The surface covered in this design problem belongs to an HTH cro/C1-type domain-containing protein, and the sequence shown may be just one domain of it. On one side is an N-terminal helix with an exposed aspartate and phenylalanine. On the other is a lysine-rich loop with its flanking helices. The binder is a nanobody, which reaches this surface through its three variable loops, CDR1, CDR2 and CDR3.

Target sequence: MNEAIKTAIDFVGSQARLGKACGVSQAAVGKWLNGKAKPSPEKVPLIVKATKGLVKNYELRPDLPNLFRKPRSAA

Starting nanobody: QVQLQESGGGLVQAGGSLRLSCAASGRTSSILAMGWFRQAPGKEREFVAAIVWRSGSTKYVDSVKGRFTISRDNSKNTVYLEMNSLKPEDTAVYYCGAIIDNDYVGDGDYYFDYWGQGTQVTVSS

Predicted structure:
């Protein structure tokens, strides 16, 4: 189970609602949740926007650190 | 228009516990999530925990998992942060924040529409 996707689903209210926000089917969101697929890089910003920034891009695709950098801890 | 008021901060010895509260007032029906951030001297504000208001789902920064618990009381429009096993590195000003139902999506790592004034937590060794 992808915890970042679960948080996104809970925030927007359903898999269908997250799918609508991202231009994908409910079934595609289900695959993200169950770890059977990863959101493509172009969908990641849509998920971030749908959650008003509560879910971060580097949490959705931690395997792509060059594309979605986790901010360095300041000082 | 949401106002946030934190309370419950103080001085505690390492290993101790504190409970922070944040009461929301104003147009509270628009709240989608509430959370806690902290800022230690000379550091940037960092995310601590958040709770999705309608579902109660929670999110934590890794450094506090298992020690801190965020919860809510919908009838009081209040979010809590139970802090256990406190460490000196938990010393910071703790800020309450709220995400509301609007069209604005801010730039930055930790976007919240409203913030409280902060409450100081000091953990002595």
């Amino acid at each position: 189970m992808n915890e970042a996707i679960k948080t996104a689903i809970d925030f927007v209210g359903s898999q269908a609602r997250l799918g609508k926000a991202c231009g994908v089917s409910q079934a595609a969101v289900g695959k993200w949740l169950n770890g059977k697929a990863k959101p493509s890089p172009e969908k990641v910003p849509l998920i971030v926007k749908a959650t008003k920034g509560l879910v971060k891009n580097y949490e959705l695709r931690p395997d792509l650190p060059n594309l979605f950098r986790k901010p360095r801890s300041a000082a | 228009q949401v106002q946030l008021q934190e309370s419950g901060g103080g001085l505690v010895q390492a290993g101790g516990s504190l409970r922070l509260s944040c009461a929301a007032s104003g147009r509270t029906s628009s709240i989608l999530a509430m959370g806690w951030f902290r800022q230690a001297p000379g550091k940037e504000r960092e995310f601590v925990a958040a709770i999705v208001w309608r579902s109660g789902s929670t999110k934590y920064v890794d450094s506090v998992k298992g020690r801190f618990t965020i919860s809510r009381d919908n009838s009081k429009n209040t979010v809590y942060l139970e802090m256990n096993s406190l460490k000196p590195e938990d010393t910071a000003v703790y800020y309450c924040g709220a995400i509301i139902d609007n069209d604005y999506v801010g730039d930055g790592d930790y976007y919240f529409d409203y913030w409280g004034q902060g409450t100081q937590v000091t953990v002595s060794s």

Nothing here is tested at the bench: structures and changes in binding alike come from computation. Residues are numbered sequentially along each chain, not by an antibody scheme. All replacements are in the binder, and each mutant is built on and compared with the incumbent, the best design so far.

## Mutant 1: positions 57, 59 and 102

The replacements are Ser57 to Asn and Lys59 to Ser in CDR2, and Asn102 to Asp in CDR3. Ser57 hydrogen-bonds to target Asp10, and Asn102 to target Lys52. Lys59 forms a salt bridge with target Glu59 and a hydrogen bond to the backbone of target Leu54.

The result is a large predicted loss, with no reliable pose. Serine lacks lysine's reach and charge, a plausible cost, but the three effects cannot be separated.

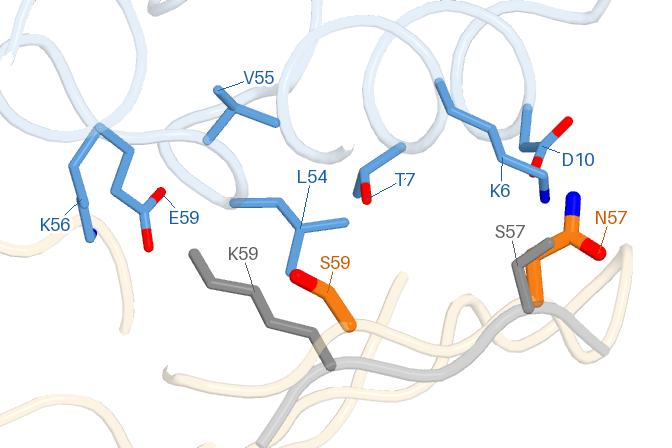
Lys59 to Ser and Ser57 to Asn near target Asp10, Leu54 and Glu59, with old side chains gray, new ones orange and target residues blue. These views use one predicted model apiece and draw its polar contacts as dashes; a bond that most other predictions lack is treated as absent in the text.

## Mutant 2: position 108

Gly108 to Glu changes a CDR3 residue with no lasting target contact.

Predicted affinity is essentially unchanged. The glutamate finds no steady partner either, so its charge apparently goes unused.

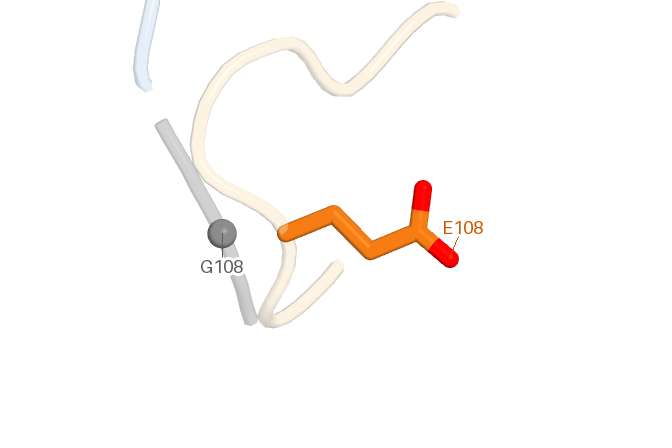
Gly108 to Glu, with no target residue near enough to draw.

## Mutant 3: positions 32, 104 and 111

Leu32 to Trp in CDR1 joins Tyr104 to Ile and Tyr111 to Arg in CDR3. Leu32 rests against target Phe11. Tyr104 hydrogen-bonds through its backbone to target Lys52, and Tyr111 lies against that same lysine.

This mutant ranks far lower, and its placement is uncertain. Tryptophan may crowd the target phenylalanine, or arginine may be repelled by the target's lysines.

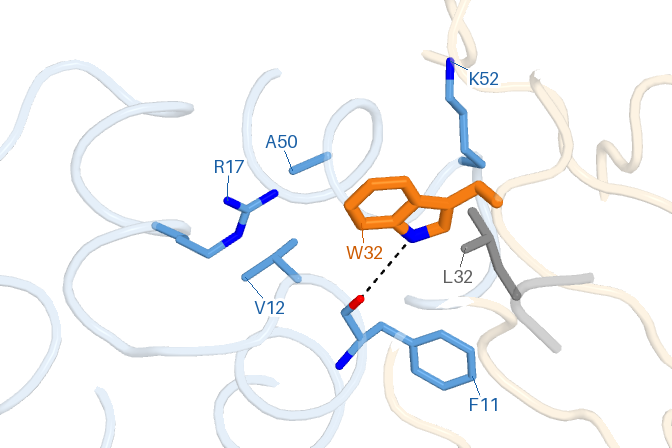
Leu32 to Trp near target Phe11, Val12 and Lys52.

## Mutant 4: positions 55, 57 and 109

This mutant combines Ser55 to Asn, Ser57 to Asn and Asp109 to Glu. Ser55 touches target Asp10, Ser57 hydrogen-bonds to it, and the backbone of Asp109 bonds to target Lys56.

The modelled interaction gets weaker, and no dependable pose emerges. All three replacements enlarge the side chain, so perhaps room is limited, particularly around the target aspartate.

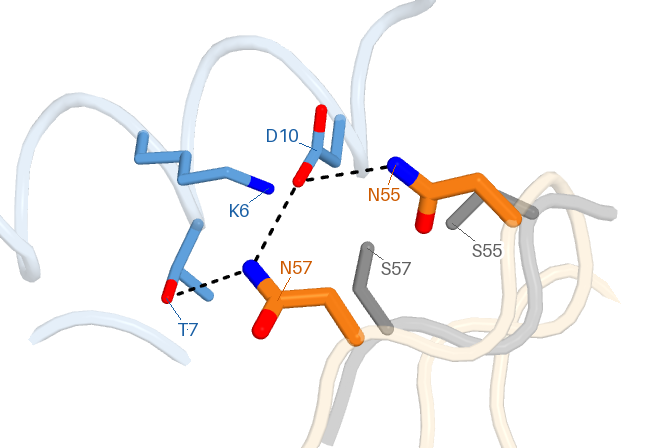
Ser55 to Asn and Ser57 to Asn beside target Lys6, Thr7 and Asp10.

## Mutant 5: positions 52 and 107

Val52 to Ile in CDR2 is paired with Asp107 to Ser in CDR3. Val52 lies against target Asp10, while Asp107 has no consistent partner.

Predicted affinity increases, and this mutant becomes the incumbent. Ile52 keeps the old contact and also reaches target Phe11 and Leu54. Ser107 makes no steady contact, but binder Tyr111 now lies along target Gly53, Leu54 and Lys56. Fuller hydrophobic packing by isoleucine is a likely explanation, although neither replacement is tested alone.

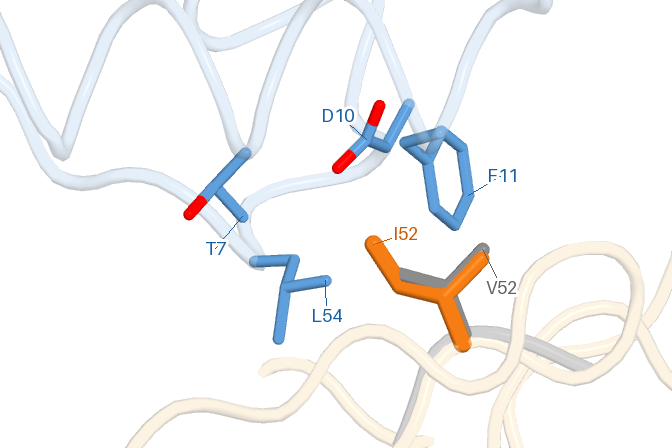
Val52 to Ile among target Thr7, Asp10, Phe11 and Leu54.

## Mutant 6: positions 57, 102 and 111

Next come Ser57 to Ile, Asn102 to Trp and Tyr111 to Lys. Ser57 and Asn102 hydrogen-bond to target Asp10 and Lys52 respectively, and Tyr111 covers the target loop around Leu54.

Binding is predicted to suffer badly, and the complex has no trustworthy pose. Bulky groups displace small polar ones while a charge displaces an aromatic ring, and any of these could be responsible.

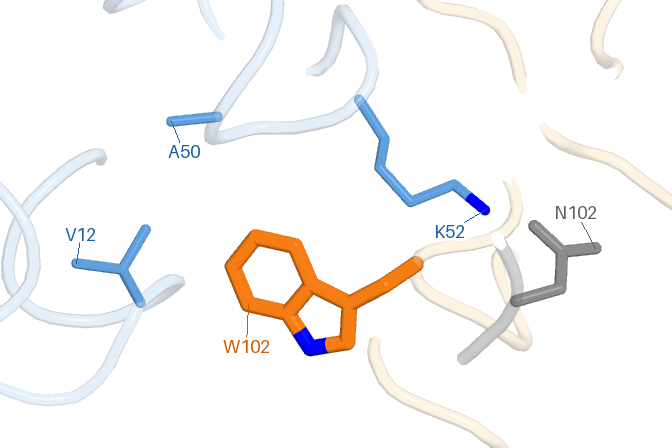
Asn102 to Trp near target Val12, Ala50 and Lys52, with the mutant laid onto the earlier design's pose.

## Mutant 7: position 102

Asn102 to Thr alters only the side chain that hydrogen-bonds to target Lys52.

The mutant ranks lower. Thr102 bonds to the lysine through its backbone instead, and binder Tyr104 loses its own backbone bond to it. Threonine is polar but shorter and branched, which suggests that the reach and geometry of the asparagine amide matter.

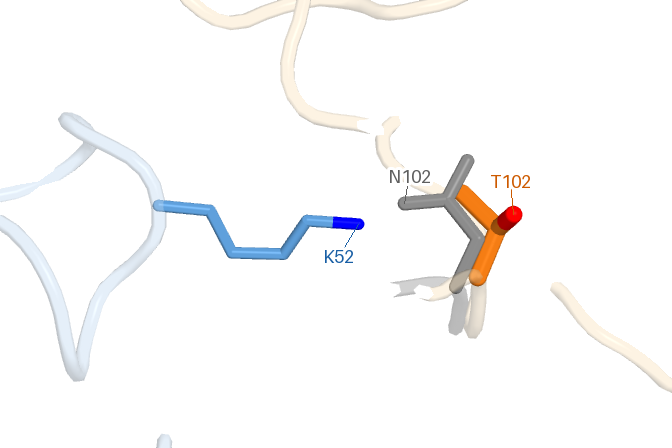
Asn102 to Thr beside target Lys52.

## Mutant 8: position 50

Ala50 to Ile enlarges a CDR2 residue that only grazes target Leu54.

The outcome is a predicted loss. Ile50 does pack against the leucine, and binder Ser55 and Tyr110 gain contacts. However, binder Ser57 loses its packing on target Asp10, Tyr104 its bond to target Lys52, and Tyr111 its contact with target Gly53. The added bulk probably displaces neighbors that were already well seated.

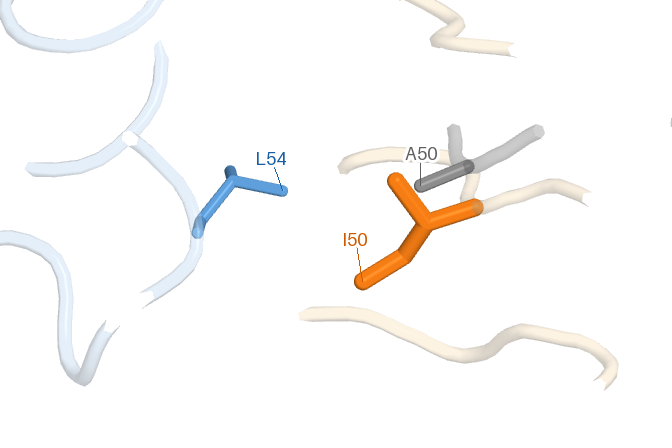
Ala50 to Ile next to target Leu54.

## Mutant 9: positions 102 and 105

Asn102 to Trp returns, now with Val105 to Asp. Asn102 hydrogen-bonds to target Lys52, and Val105 leans on target Lys49.

Predicted affinity decreases. Trp102 bonds to the lysine only through its backbone, and Asp105 has no steady partner. Binder Tyr104 also loses its bond to target Lys52, and Tyr111 leaves target Leu54. The pattern echoes the threonine mutant, and it shows that an acid placed near a lysine need not form a salt bridge.

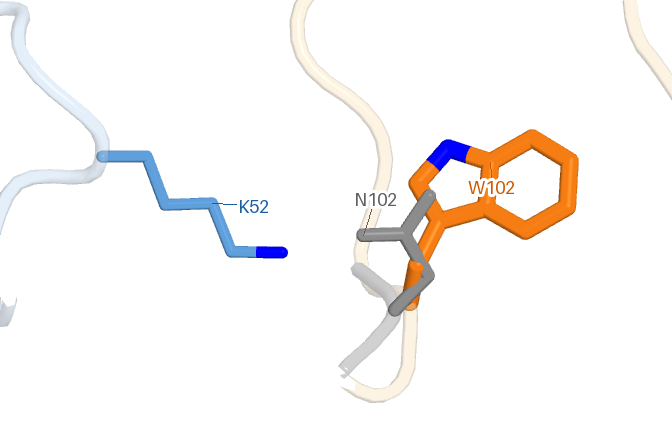
Asn102 to Trp beside target Lys52.

## Mutant 10: positions 29, 104 and 108

The replacements are Ser29 to Phe in CDR1, Tyr104 to Arg and Gly108 to Glu. Of the old residues, only Tyr104 has a steady contact, its backbone bond to target Lys52.

The modelled interaction gets stronger, making this the new incumbent. Arg104 keeps the backbone bond despite bringing like charges together, Glu108 bonds through its backbone to target Lys56, and Phe29 stays out of contact. Binder Leu32 now touches target Lys52, while Ile100 loses its backbone bond and Asp113 its salt bridge to that lysine. CDR3 may be seated more favorably, but no single replacement can take the credit. Glu108 alone was neutral in the starting design.

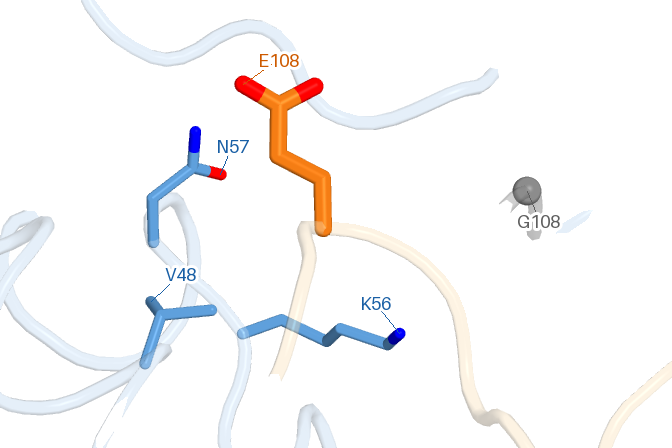
Gly108 to Glu near target Val48, Lys56 and Asn57, with the old binder laid onto the new pose.

## Mutant 11: positions 57 and 106

Ser57 to Lys accompanies Gly106 to Ala. Ser57 touches and hydrogen-bonds to target Asp10, while Gly106 skims target Val48, Lys49, Lys52 and Gly53.

Predicted affinity falls sharply. Yet Lys57 forms a salt bridge with target Glu3 and lies along target Lys6, Thr7 and Asp10. Ala106 touches target Lys52, and binder Ser55 takes up a hydrogen bond to target Asp10. These contacts do not explain the loss. The serine's close fit or the glycine's backbone freedom may be worth more than what replaces it.

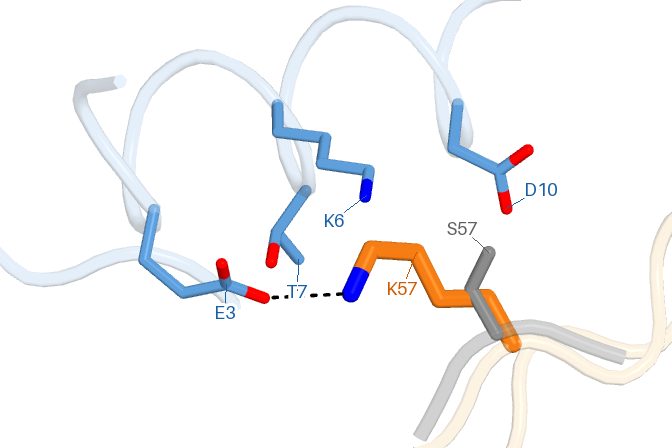
Ser57 to Lys beside target Glu3, Lys6, Thr7 and Asp10.

## Mutant 12: position 110

Tyr110 to Arg replaces a CDR3 ring that only brushes target Lys56.

This is a predicted gain, and the mutant takes over as incumbent. Arg110 hydrogen-bonds to the lysine through its backbone. Elsewhere, binder Arg104 packs against target Lys52, Glu108 against target Val48 and Tyr111 against target Ala74, while Asn102 gives up a backbone bond to target Lys52. With no new salt bridge apparent, the benefit probably comes from how the whole loop settles.

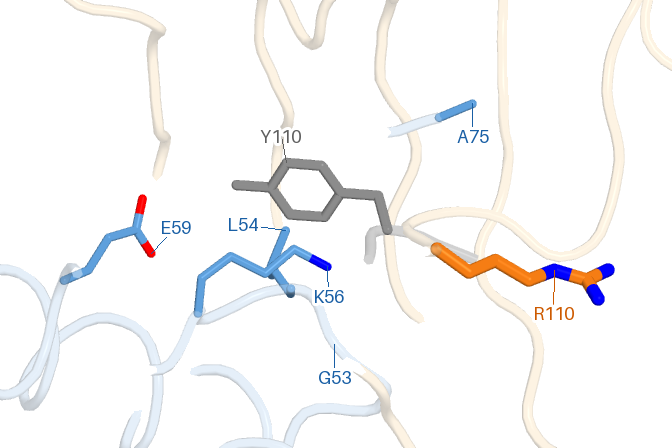
Tyr110 to Arg near target Leu54, Lys56, Glu59 and Ala75.

## Mutant 13: positions 32 and 113

Leu32 to Val is combined with Asp113 to Gln. Leu32 packs against target Phe11, and Asp113 is now only marginally in touch with target Lys52.

The modelled interaction gets much weaker. The new residues keep those contacts, but the binder shifts. Binder Asn102 and Arg104 each lose a hydrogen bond to target Lys52, and Ile99 leaves target Leu54, though Tyr111 gains target Gly53. A shorter side chain at 32 or the loss of negative charge near the lysine could each unsettle the pose.

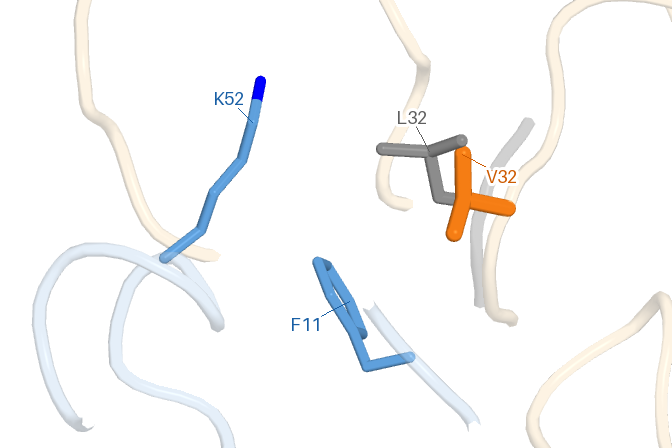
Leu32 to Val near target Phe11 and Lys52.

## Mutant 14: positions 52 and 107

Here the replacements are Ile52 to Leu and Ser107 to Asp. Ile52 contacts target Asp10, Phe11 and Leu54, and the backbone of Ser107 now bonds to target Lys56.

The two designs rank about equally, so the incumbent stays. Both new residues preserve those contacts, although binder Glu108 loses its backbone bond to target Lys56. Position 52 seems to accept either isomer. That Asp107 can return at little cost also hints that isoleucine drove the predicted gain in mutant 5.

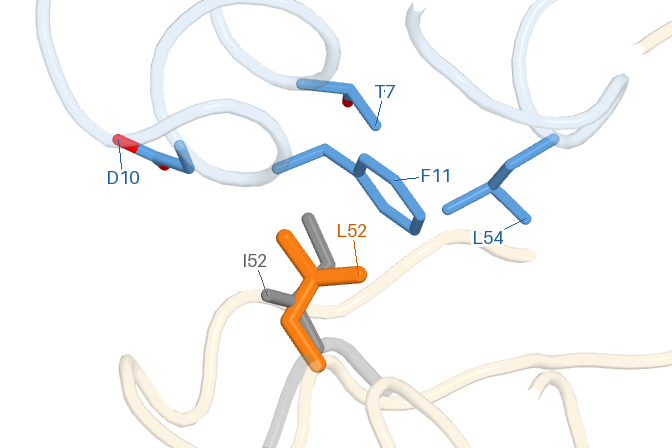
Ile52 to Leu among target Thr7, Asp10, Phe11 and Leu54.

## Mutant 15: positions 102, 104 and 111

This mutant carries Asn102 to Lys, Arg104 to Thr and Tyr111 to Phe. Asn102 and Arg104 both hydrogen-bond to target Lys52, with the arginine also packing against it. Tyr111 spans target Leu54, Lys56, Ala74 and Ala75, pairing backbones with the last.

A large predicted loss follows, and the pose moves. Lys102 and Thr104 make no steady contact, and Phe111 retains only target Leu54. Binder Gly106, Ser107 and Glu108 lose contacts too. Releasing target Lys52 plausibly loosens much of CDR3, so the missing tyrosine hydroxyl cannot be judged separately.

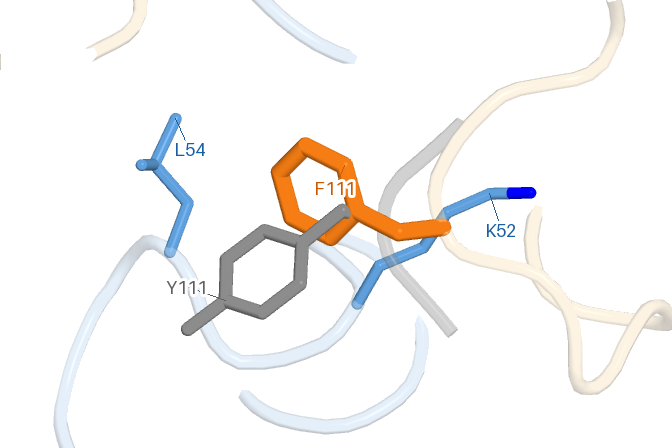
Tyr111 to Phe near target Lys52 and Leu54, with the old binder laid onto the new pose.

## Mutant 16: positions 54, 107 and 111

Arg54 to Lys in CDR2 joins Ser107 to Ala and Tyr111 to His. Arg54 grazes target Phe11, Val12 and Gly13, the backbone of Ser107 bonds to target Lys56, and Tyr111 bridges the target's loop and C-terminal tail.

Together they are predicted to impair binding. Binder Lys54 loses touch, and Ala107 makes only glancing contacts. His111 hydrogen-bonds to target Gly53 and Lys56 but no longer reaches the tail. Binder Gly106 and Arg110 lose backbone bonds to target Lys49 and Lys56 respectively. The smaller ring's polar contacts apparently do not make up for these losses.

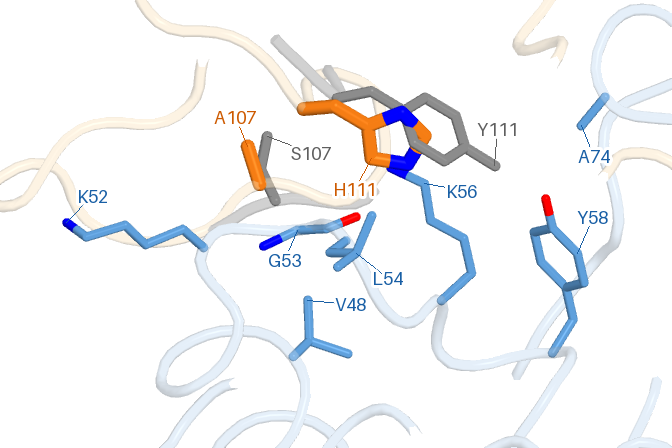
Tyr111 to His and Ser107 to Ala near target Val48, Gly53, Leu54 and Lys56.

## Mutant 17: positions 106, 110 and 112

Three CDR3 residues change: Gly106 to Asp, Arg110 to Asn and Phe112 to Asn. Gly106 pairs backbones with target Lys49, the backbone of Arg110 bonds to target Lys56, and Phe112 lightly touches target Ala75.

The mutant ranks far below the incumbent and cannot be placed with confidence. The glycine may permit a close backbone approach, and the phenylalanine may support the loop from within, but both ideas remain conjecture.

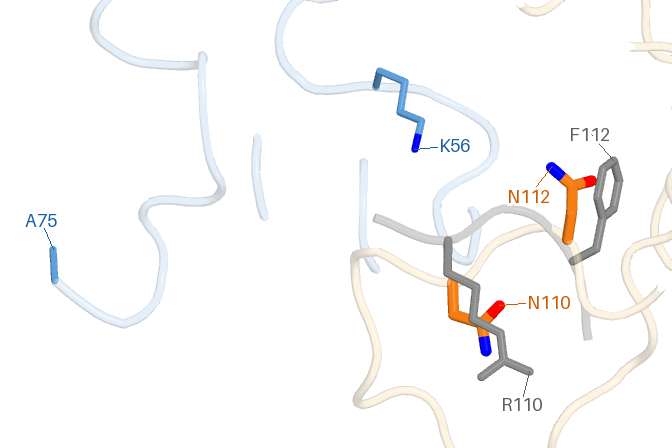
Arg110 to Asn and Phe112 to Asn near target Lys56 and Ala75.

## Mutant 18: position 104

Arg104 to Lys preserves the positive charge. The arginine packs against target Lys52, bonds to its backbone, and makes a further bond to it through its own backbone.

The modelled interaction weakens. Lys104 keeps only that last bond. Binder Gly106 loses its pairing with target Lys49, Tyr111 lets go of the target's tail, and Arg110 comes near the like charge of target Lys52. Arginine's flat, hydrogen-bonding guanidinium group therefore seems to supply something that charge alone does not.

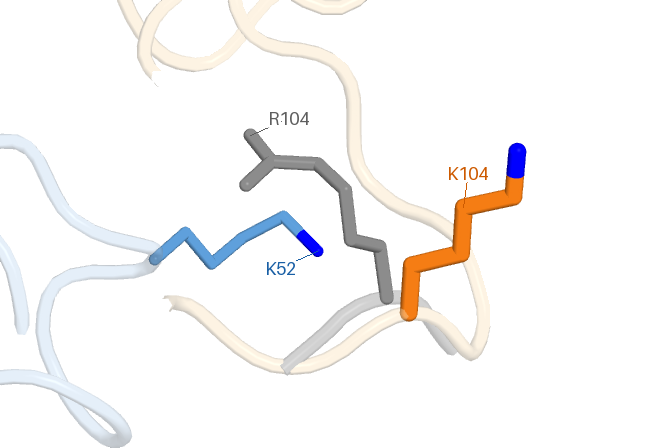
Arg104 to Lys beside target Lys52.

## Mutant 19: position 55

Ser55 to Gly removes a CDR2 side chain that scarcely touches target Asp10.

Predicted affinity drops steeply. Gly55 remains at the edge of contact. Binder Arg54, Ser57 and Asn102 each gain an interaction, while Gly106 loses its backbone bond to target Lys49. These changes hardly account for so large an effect. One possibility is that glycine makes CDR2 too flexible to hold its shape.

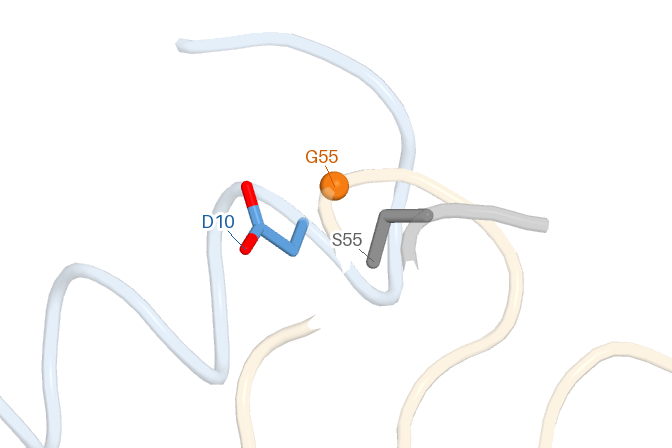
Ser55 to Gly beside target Asp10.

## What the predictions favor

The best design is mutant 12, which ranks far above the starting nanobody and has a confidently modelled interface. It carries Ser29 to Phe, Val52 to Ile, Tyr104 to Arg, Asp107 to Ser, Gly108 to Glu and Tyr110 to Arg.

Final nanobody: QVQLQESGGGLVQAGGSLRLSCAASGRTFSILAMGWFRQAPGKEREFVAAIIWRSGSTKYVDSVKGRFTISRDNSKNTVYLEMNSLKPEDTAVYYCGAIIDNDRVGSEDRYFDYWGQGTQVTVSS

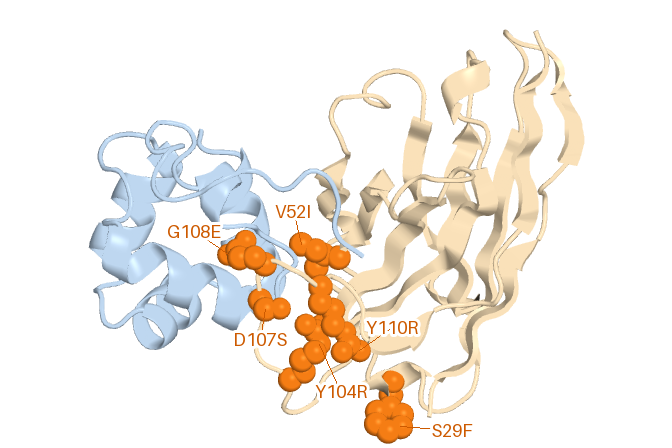
The final complex, with the target pale blue, the binder pale orange and the side chains that differ from the start as orange spheres.

Over target Phe11 and Leu54, the predictions favor medium-sized aliphatic side chains: binder Leu32, Ile99, and isoleucine or leucine at 52, with a small alanine at 50. Beside target Asp10, they favor serines at 55 and 57. Binder Lys59 supplies the salt bridge to target Glu59.

The target's lysines are held largely by hydrogen bonds. Target Lys52 is best served by asparagine at binder position 102 and arginine at 104. CDR3 backbone groups meet target Lys49 through Gly106, and target Lys56 through Ser107, Glu108 and Arg110. Tyrosine at 111 links the target's loop to its tail, which framework residues Glu44 and Arg45 of the binder also touch.

The clearest things to avoid, each tested alone, are isoleucine at 50, glycine at 55, threonine at 102 and lysine at 104. Replacing Leu32, Ser57, Gly106 or Tyr111 always accompanies a predicted loss, though only in combination with other changes. Above all, the predictions favor keeping CDR3 seated along the target's lysine-rich loop over adding an isolated contact or opposite charge.